# Mutations in an antibody Fv against a RadC-like JAB domain protein

The starting design was an antibody Fv modelled against a RadC-like JAB domain-containing protein from Stakelama.

Target: MQPTLRACNDVRMIALAGIVPDPGTLPHFFAPLARARKELAVFAYRNRRGMLIGLRHCHGGLDETILPLRSVVRDALALNAASIMIAHNHPSGMSQPSKADCETTRLIARTLRPIGLWLADHWVVGREDSSSFLALGLL

Starting design: VH: QVQLVQSGAEVKKPGASVKVSCKASGYTFTDYAIHWVRQAPGQGLEWMGWILPFLGFTNFAQIFQGRVTLTRDTSISTAYMDLNRLKSDDTAVYYCARFYYTESGRRSLFMDVWGAGTTVTVSS VL: DIQMTQSPSSLSASVGDRVTITCQASQDIDSDLNWYQQQPGKAPKLLIYDASTLQTGVPSRFSGSGSGTDFTFTISSLQPEDIGTYYCQQYENGYTFGGGTKLEIK

Structure prediction before any mutation:
Amino acid sequence: MQPTLRACNDVRMIALAGIVPDPGTLPHFFAPLARARKELAVFAYRNRRGMLIGLRHCHGGLDETILPLRSVVRDALALNAASIMIAHNHPSGMSQPSKADCETTRLIARTLRPIGLWLADHWVVGREDSSSFLALGLL
Amino acid sequence: QVQLVQSGAEVKKPGASVKVSCKASGYTFTDYAIHWVRQAPGQGLEWMGWILPFLGFTNFAQIFQGRVTLTRDTSISTAYMDLNRLKSDDTAVYYCARFYYTESGRRSLFMDVWGAGTTVTVSS
Amino acid sequence: DIQMTQSPSSLSASVGDRVTITCQASQDIDSDLNWYQQQPGKAPKLLIYDASTLQTGVPSRFSGSGSGTDFTFTISSLQPEDIGTYYCQQYENGYTFGGGTKLEIK
Repeated sequence: MQPTLRACNDVRMIALAGIVPDPGTLPHFFAPLARARKELAVFAYRNRRGMLIGLRHCHGGLDETILPLRSVVRDALALNAASIMIAHNHPSGMSQPSKADCETTRLIARTLRPIGLWLADHWVVGREDSSSFLALGLL
Repeated sequence: QVQLVQSGAEVKKPGASVKVSCKASGYTFTDYAIHWVRQAPGQGLEWMGWILPFLGFTNFAQIFQGRVTLTRDTSISTAYMDLNRLKSDDTAVYYCARFYYTESGRRSLFMDVWGAGTTVTVSS
Repeated sequence: DIQMTQSPSSLSASVGDRVTITCQASQDIDSDLNWYQQQPGKAPKLLIYDASTLQTGVPSRFSGSGSGTDFTFTISSLQPEDIGTYYCQQYENGYTFGGGTKLEIK
């Protein structure tokens, strides 16, 4: 199944100056996703120093929204990003990656790498805790 | 006619808290960051933090960590800044500003629309 | 963090004078610099973004130049309504304002 650009184009990409610290301090930053009633995905664009320089919200989650790789590539090129961070929630509040999450994450990583843009991590944000794909060895 | 309308002046005692509102009109509220900047009497501009209204993501200047909370109500296009444990040197005019990103040409980021400011006076 | 050093801190000039204000960044910020004007009792107003691009509706007597670490703001012929404080602001990394330059009319 090829990626589509559904839901993700509903929300404008917001560019930022690089002020947010390294992703290792991000658990609190992504916390608003834990309270979302719908499945949402967030793409955080990072410069070479790992600082947040842009952010895009996507409705519909990973199962309904094949991540909109065309839009992600466009954003990254416009921002001169070096890497991305993905975060999403499950309406259930569970933080465990699904099989679909793993498949989609691997597709994103493979698609972005040839253009010099790497996937730094993927967080699944739950009500009680969050899971890192990197920490789980799923990248 | 993009416009940011701020709440009225506040007088507070040390140790209290204050909540300043910033109502946006003339644009899609969730499409732009709102920044908060303050200015003490006779002093320069000091960046406090920003909020992304769609989901409420925030970031703050280090000196305000733990004392400032930024929130919003998207149903009424309003951003809020709460500052607690007020001290006399928190006396200032507090501004909200819309942060704009140019999508064509060179990436440019600026505060294109400012509120008129809210004076907060903290006196013992 | 990127620090912005603005000079002079204040100046006084006559109507018709050429006024120059400088801003120096502690590291290379390319052209990621804005200039704001704050008239007495008012909110700041954007005049120039991207170091040299004039915002819509800003008079052509205002200009900006520079890249890297050294930036200049110029008023070619000072007018009475130009009284106020002028601030540079970088956005390469963070949102740092310069200390401001208070401009008075003789």

Residues are numbered sequentially along each chain, not by an antibody scheme. All structures and outcomes here come from a structural model, so they are plausible predictions that no experiment has checked.

The heavy chain made most of the contact. Heavy CDR-H2 lay on a largely hydrophobic surface including target F29, F30, P32, L55 and H57, while CDR-H3 followed target M13 to A17. Heavy E103 formed a salt bridge with target R12, and light Y95 met the target loop at A17 and I19. Each mutant was built on, and compared with, the best design so far, called the template.

## Heavy F57Y + L109I

Heavy F57 lay against target F29, F30, P32, V42, L55 and H57, and heavy L109 against target A15 to A17. The mutant came out far behind in the prediction and was discarded. The model could not place it reliably. A hydroxyl may be costly on so hydrophobic a patch, but the two mutations were not separated.

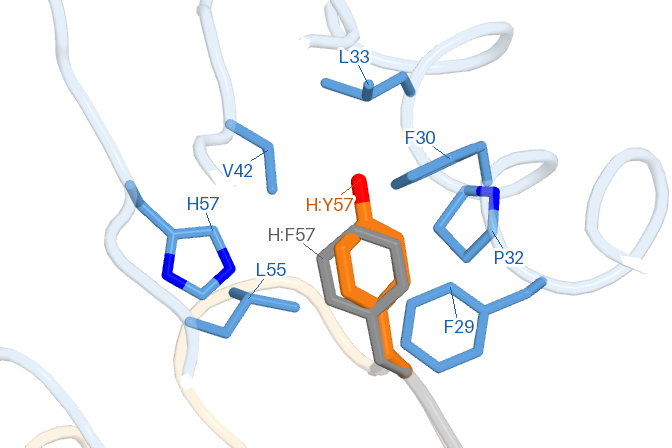
Heavy F57Y laid onto the template's pose near target F29, F30 and P32, with the old side chain gray, the new one orange and target residues blue. Dashes in these pictures mark polar contacts in a single prediction; the text follows the consensus of the predictions, so the two can differ.

## Heavy L55F + light E92D + Y95L

Heavy L55 touched target L40 and H57, and light E92 grazed target G18. Light Y95 contacted target A17 and I19 and hydrogen-bonded to the A17 backbone. The prediction was about level, so the template stayed. Heavy F55 additionally reached target L33 and V42, and light D92 paired with target R49, but light L95 had no consistent contact. Gains and losses may have cancelled.

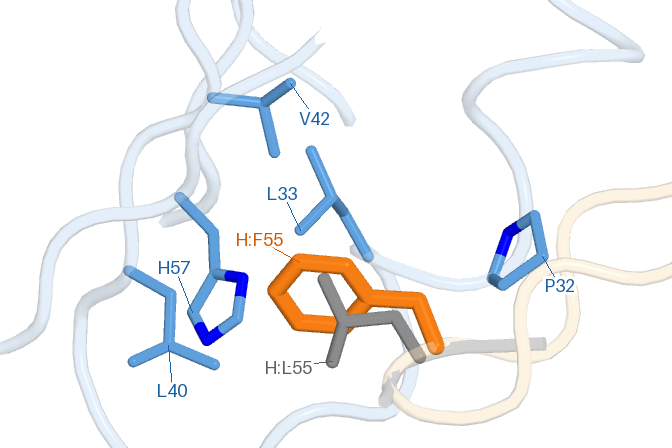
Heavy L55F beside target L33, L40, V42 and H57.

## Heavy W50I + F54W

Heavy W50 rested on target L16 and F29, and heavy F54 on target V11, H57 and H59. This pair fell behind in the prediction and was dropped. Its placement was uncertain, leaving no contacts to interpret. Either losing the aromatic face at 50 or adding bulk at 54 could have been responsible.

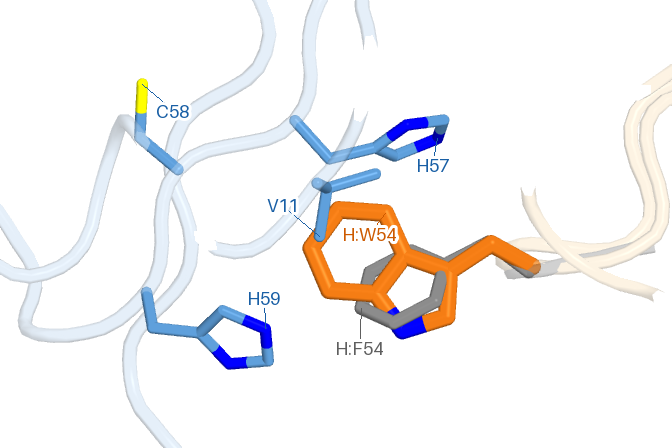
Heavy F54W laid onto the template's pose near target V11, H57 and H59.

## Heavy Y101F

Heavy Y101 contacted target M13, A15 and L79. Without its hydroxyl, the design came out behind in the prediction, and tyrosine was retained. Heavy F101 gained target I14 but lost L79, suggesting that the longer side chain helped span the gap between the target's strand and helix.

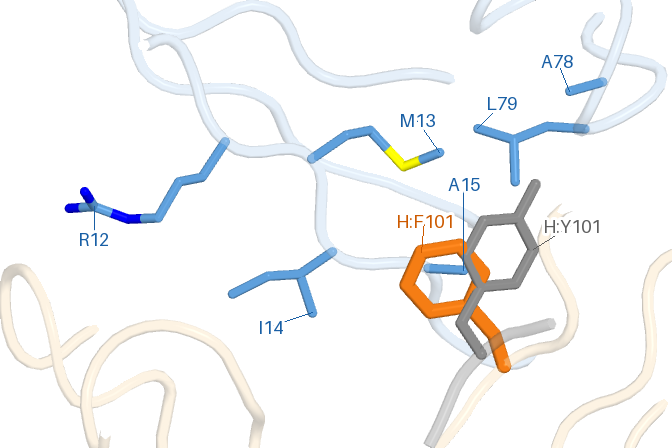
Heavy Y101F among target M13, I14, A15 and L79.

## Heavy F54E + T102S

Heavy F54 sat against target V11, H57 and H59, whereas heavy T102 had no lasting target contact. The prediction put this mutant ahead, and it became the template. Heavy E54 touched only target H57, and heavy S102 remained out of contact. Glutamate may suit the polar histidine surroundings better than phenyl, although the serine could have contributed through loop shape.

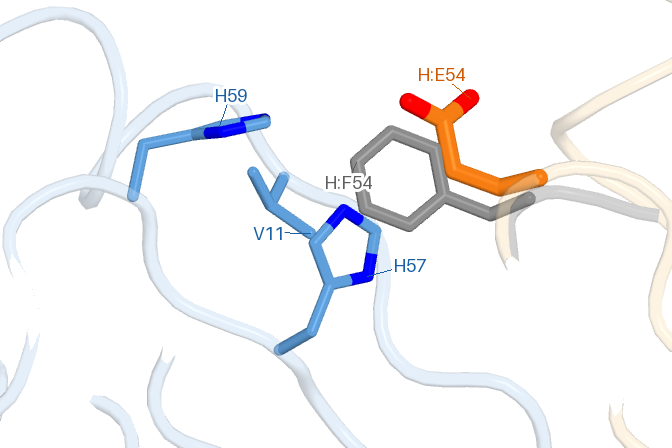
Heavy F54E near target V11, H57 and H59.

## Heavy G105S + L109I

Heavy G105 brushed target A78, and heavy L109 covered target A15 to A17. The mutant trailed in the prediction and was not kept. Heavy S105 made no stable contact, heavy I109 lost target A17, and heavy Y101 left target L79. Removing a flexible glycine or adding a branch near the backbone may have shifted CDR-H3.

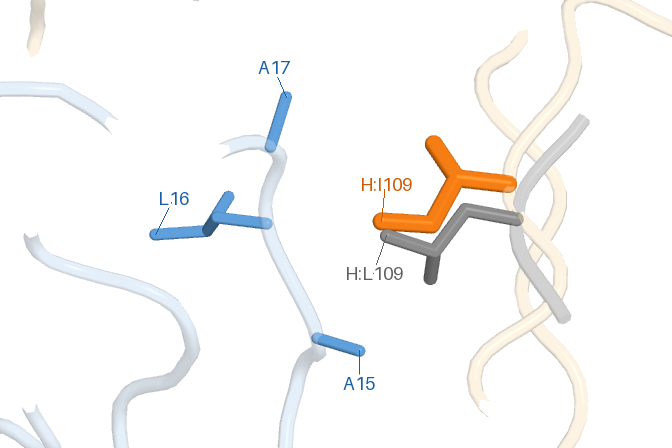
Heavy L109I beside target A15, L16 and A17.

## Heavy L55I + E103F + light Y95H

Heavy L55 touched target L40 and H57, heavy E103 now only skimmed target R12, and light Y95 contacted target A17 and hydrogen-bonded to its backbone, also touching I19. Together the mutations came out behind in the prediction and were set aside. Heavy I55 kept the same neighbors, and heavy F103 spread over target M13, A15, A78 and L79. However, light H95 lost the hydrogen bond and target I19, heavy D31 lost a backbone hydrogen bond to target R12, and heavy Y101 lost target L79. The new ring may have displaced existing contacts.

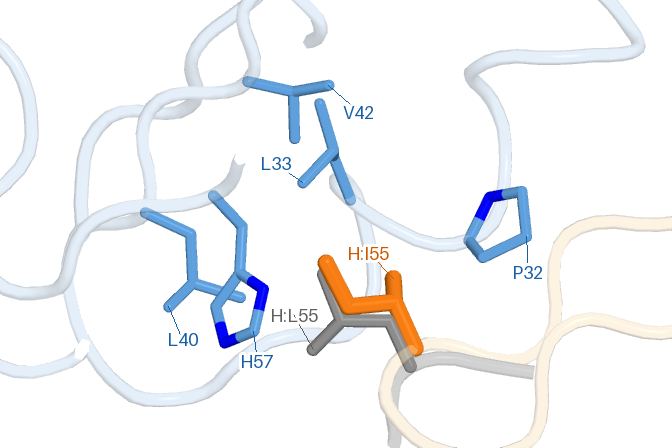
Heavy L55I near target L40, V42 and H57.

## Heavy D31T + L109Y

Heavy D31 lay against target R12 with a backbone hydrogen bond, and heavy L109 sat on target A15 to A17. The prediction left this mutant far behind, and the template was unchanged. No dependable binding position emerged. Tyrosine may have been too large for the leucine's site, and threonine removed a negative charge beside the arginine.

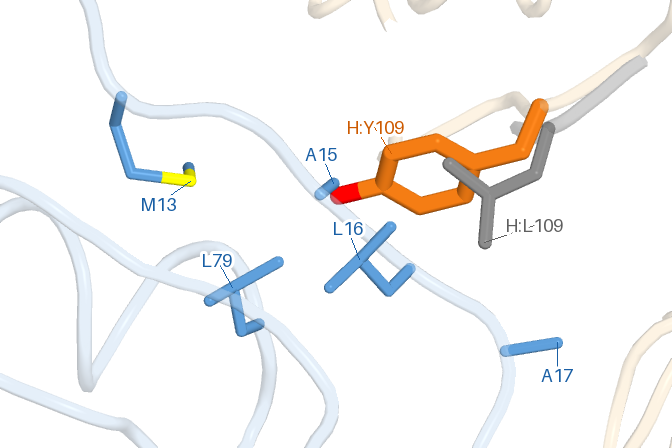
Heavy L109Y laid onto the template's pose near target A15, L16 and A17.

## Heavy W50F

Heavy W50 contacted target L16, F29 and L52. Phenylalanine came out ahead in the prediction and was carried forward. Heavy F50 kept target L16 and F29 and exchanged L52 for I19, while light E92 gained a backbone hydrogen bond with target G18. The smaller ring probably preserved the hydrophobic fit while letting this target loop settle against the light chain.

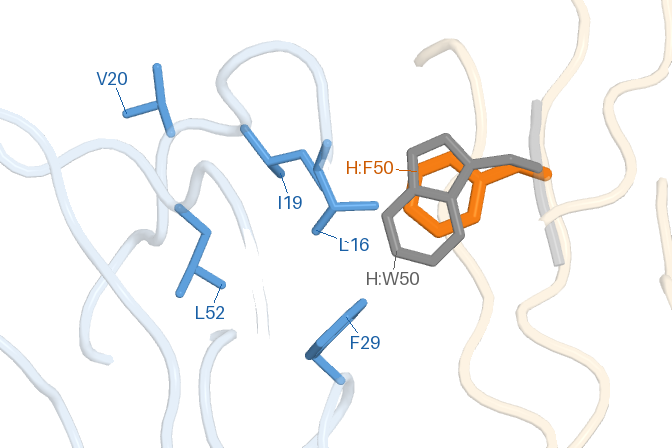
Heavy W50F among target L16, I19, F29 and L52.

## Heavy F50W + light G94N

Heavy F50 touched target L16, I19 and F29, and light G94 shared a backbone hydrogen bond with target G18. This combination finished far behind in the prediction and was abandoned. Both positions kept those contacts, so the contacts did not explain the drop. Restoring tryptophan presumably undid the previous gain, and asparagine may have added a cost.

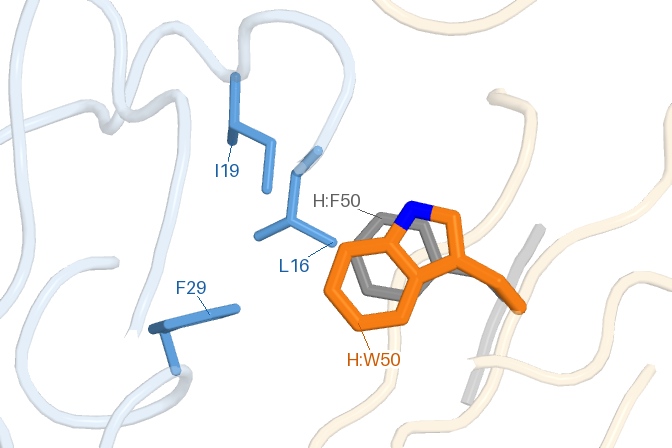
Heavy F50W beside target L16, I19 and F29.

## Heavy F57D

Heavy F57 lay among target F29, F30, P32, L33, V42 and L55. Aspartate put the design far behind in the prediction and was rejected. The model found no convincing arrangement for the complex. A short, charged side chain would leave this hydrophobic patch uncovered and be costly to strip of water.

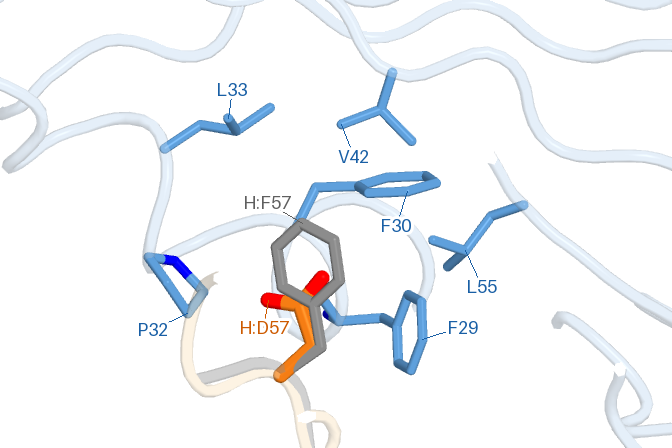
Heavy F57D laid onto the template's pose near target F29, F30, P32 and L33.

## Heavy L55I

In this template, heavy L55 touched only target H57. Its isomer came out far behind in the prediction, so leucine stayed. Heavy I55 still touched target H57, and the contacts offered no explanation. Branching next to the backbone may have strained the CDR-H2 turn.

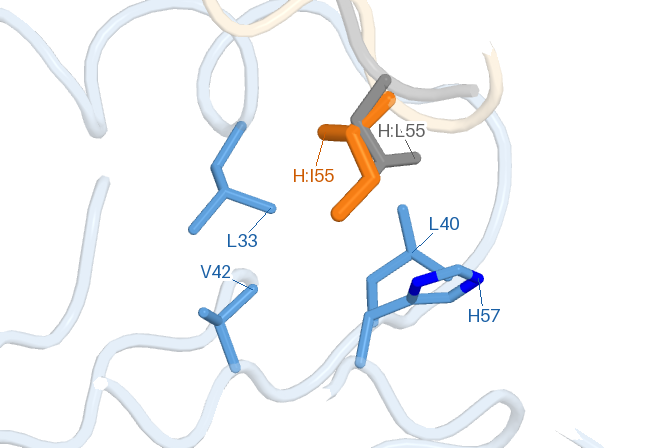
Heavy L55I near target L40 and H57.

## Heavy D31R + light E92Y

Heavy D31 contacted target R12, with a backbone hydrogen bond, and the backbone of light E92 bonded to that of target G18. In the prediction the mutant landed behind, and neither mutation was kept. Both hydrogen bonds survived, but heavy R31 brought a positive charge close to target R12, and heavy Y32 lost contact with that arginine. Repulsion was a likely cost, possibly compounded by removing the light-chain acid near target R49.

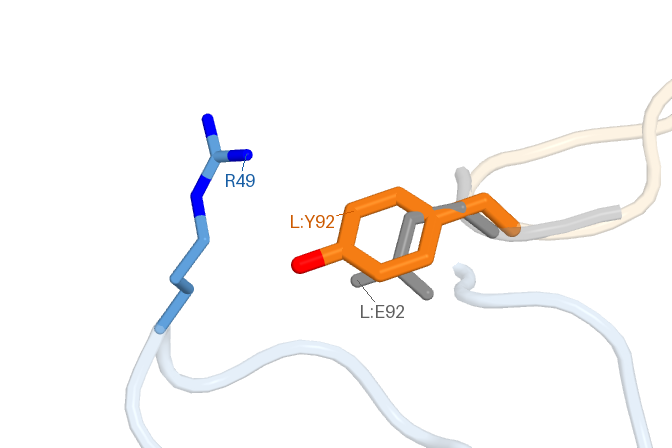
Light E92Y near target R49.

## Heavy F57M + light G94L + Y95L

Heavy F57 covered the patch around target F29, F30 and P32. Light G94 made a backbone hydrogen bond with target G18, and light Y95 touched target A17 and bonded to its backbone. This mutant moved ahead in the prediction and became the template. Heavy M57 kept target F29, F30 and P32 but gave up L33, V42 and L55. Light L94 retained the backbone bond and added target I19, while light L95 touched target A17 without a hydrogen bond. Heavy D31 also gained a salt bridge with target R12. Methionine probably preserved enough hydrophobic cover while the leucines suited the nonpolar loop, but no mutation could be credited alone.

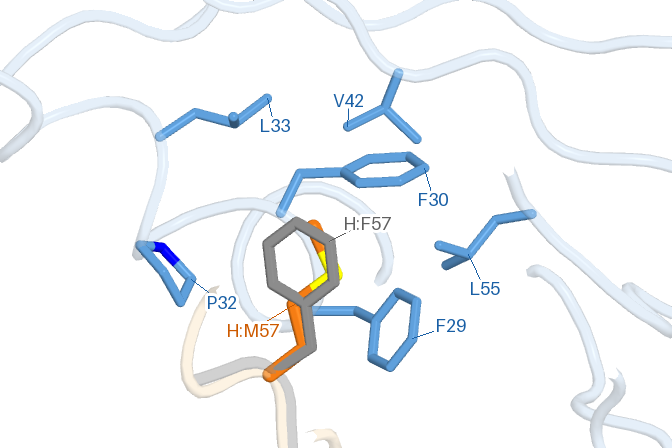
Heavy F57M beside target F29, F30 and P32.

## Heavy E54Q

Heavy E54 rested against target H57. The amide came out behind in the prediction, and glutamate remained. Heavy Q54 made the same contact with nearly the same shape, which pointed to a benefit from negative charge, although no salt bridge was seen there.

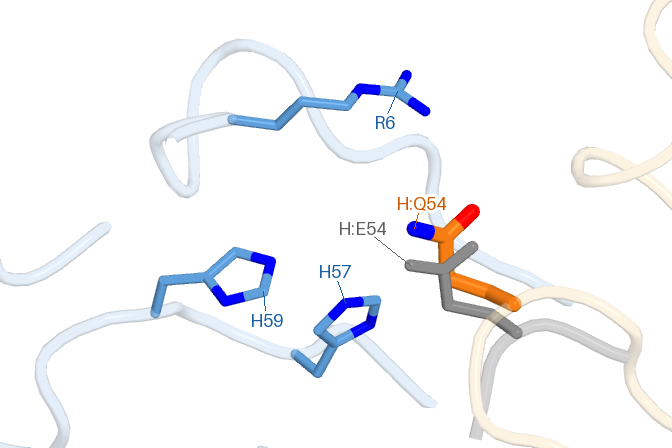
Heavy E54Q near target R6, H57 and H59.

## Heavy E54G + Y101F + R107P

Heavy E54 touched target H57, and heavy Y101 touched target M13, A15 and L79. Heavy R107 lay on target I53 and L79 and hydrogen-bonded to the target L16 backbone. The prediction placed this mutant behind, and it was not adopted. Heavy G54 hardly reached target H57, heavy F101 exchanged target M13 and L79 for I14, and heavy P107 kept only target L79. The salt bridges from light D28 and D30 to target R49 also disappeared. The cost was probably shared among these losses.

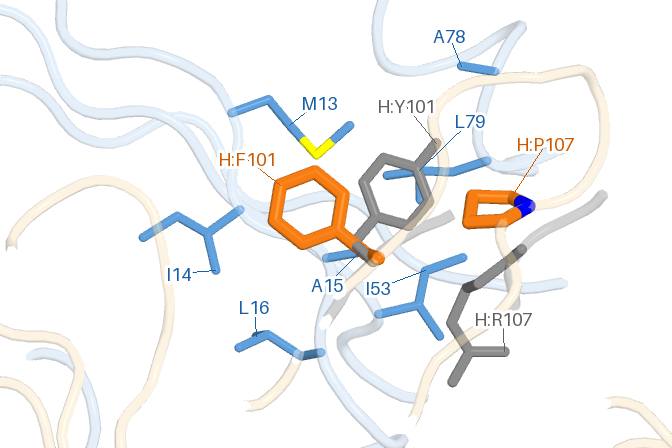
Heavy R107P + Y101F near target A15, L16, I53 and L79.

## The final design

The best design carried heavy W50F + F54E + F57M + T102S and light G94L + Y95L. It came out far ahead of the start in the prediction, with a confidently modelled interface.

Final design: VH: QVQLVQSGAEVKKPGASVKVSCKASGYTFTDYAIHWVRQAPGQGLEWMGFILPELGMTNFAQIFQGRVTLTRDTSISTAYMDLNRLKSDDTAVYYCARFYYSESGRRSLFMDVWGAGTTVTVSS VL: DIQMTQSPSSLSASVGDRVTITCQASQDIDSDLNWYQQQPGKAPKLLIYDASTLQTGVPSRFSGSGSGTDFTFTISSLQPEDIGTYYCQQYENLLTFGGGTKLEIK

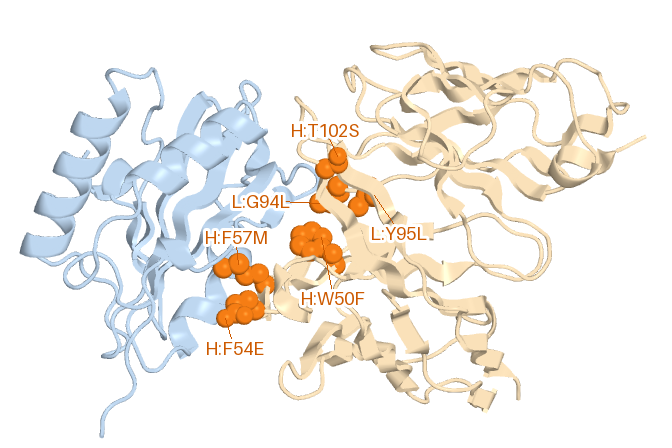
The final complex, with the target pale blue, the binder pale orange and the side chains that differ from the start as orange spheres.

## What the predictions favored against this target

The predictions favored hydrophobic cover in the middle of the site: phenylalanine over tryptophan at heavy 50, against target L16, I19 and F29, and methionine or phenylalanine at heavy 57, against target F29, F30 and P32. Along target M13 to L16 and the adjacent L79, the favored designs kept heavy Y101, L109 and R107, the last bonding to the target backbone. Leucines at light 94 and 95 fitted target I19 and A17, alongside backbone hydrogen bonds to target G18, though their support came from a combined mutant.

At the edges, the predictions favored acids: heavy D31 at target R12, heavy E54 by target H57, and light D28, D30 and E92 around target R49, although only heavy 54 had its charge tested alone.

The clearest things to avoid were aspartate at heavy 57, isoleucine at heavy 55, phenylalanine at heavy 101 and glutamine at heavy 54. Replacing heavy L109 or putting a positive charge beside target R12 also looked unfavorable, but only in combination with other mutations.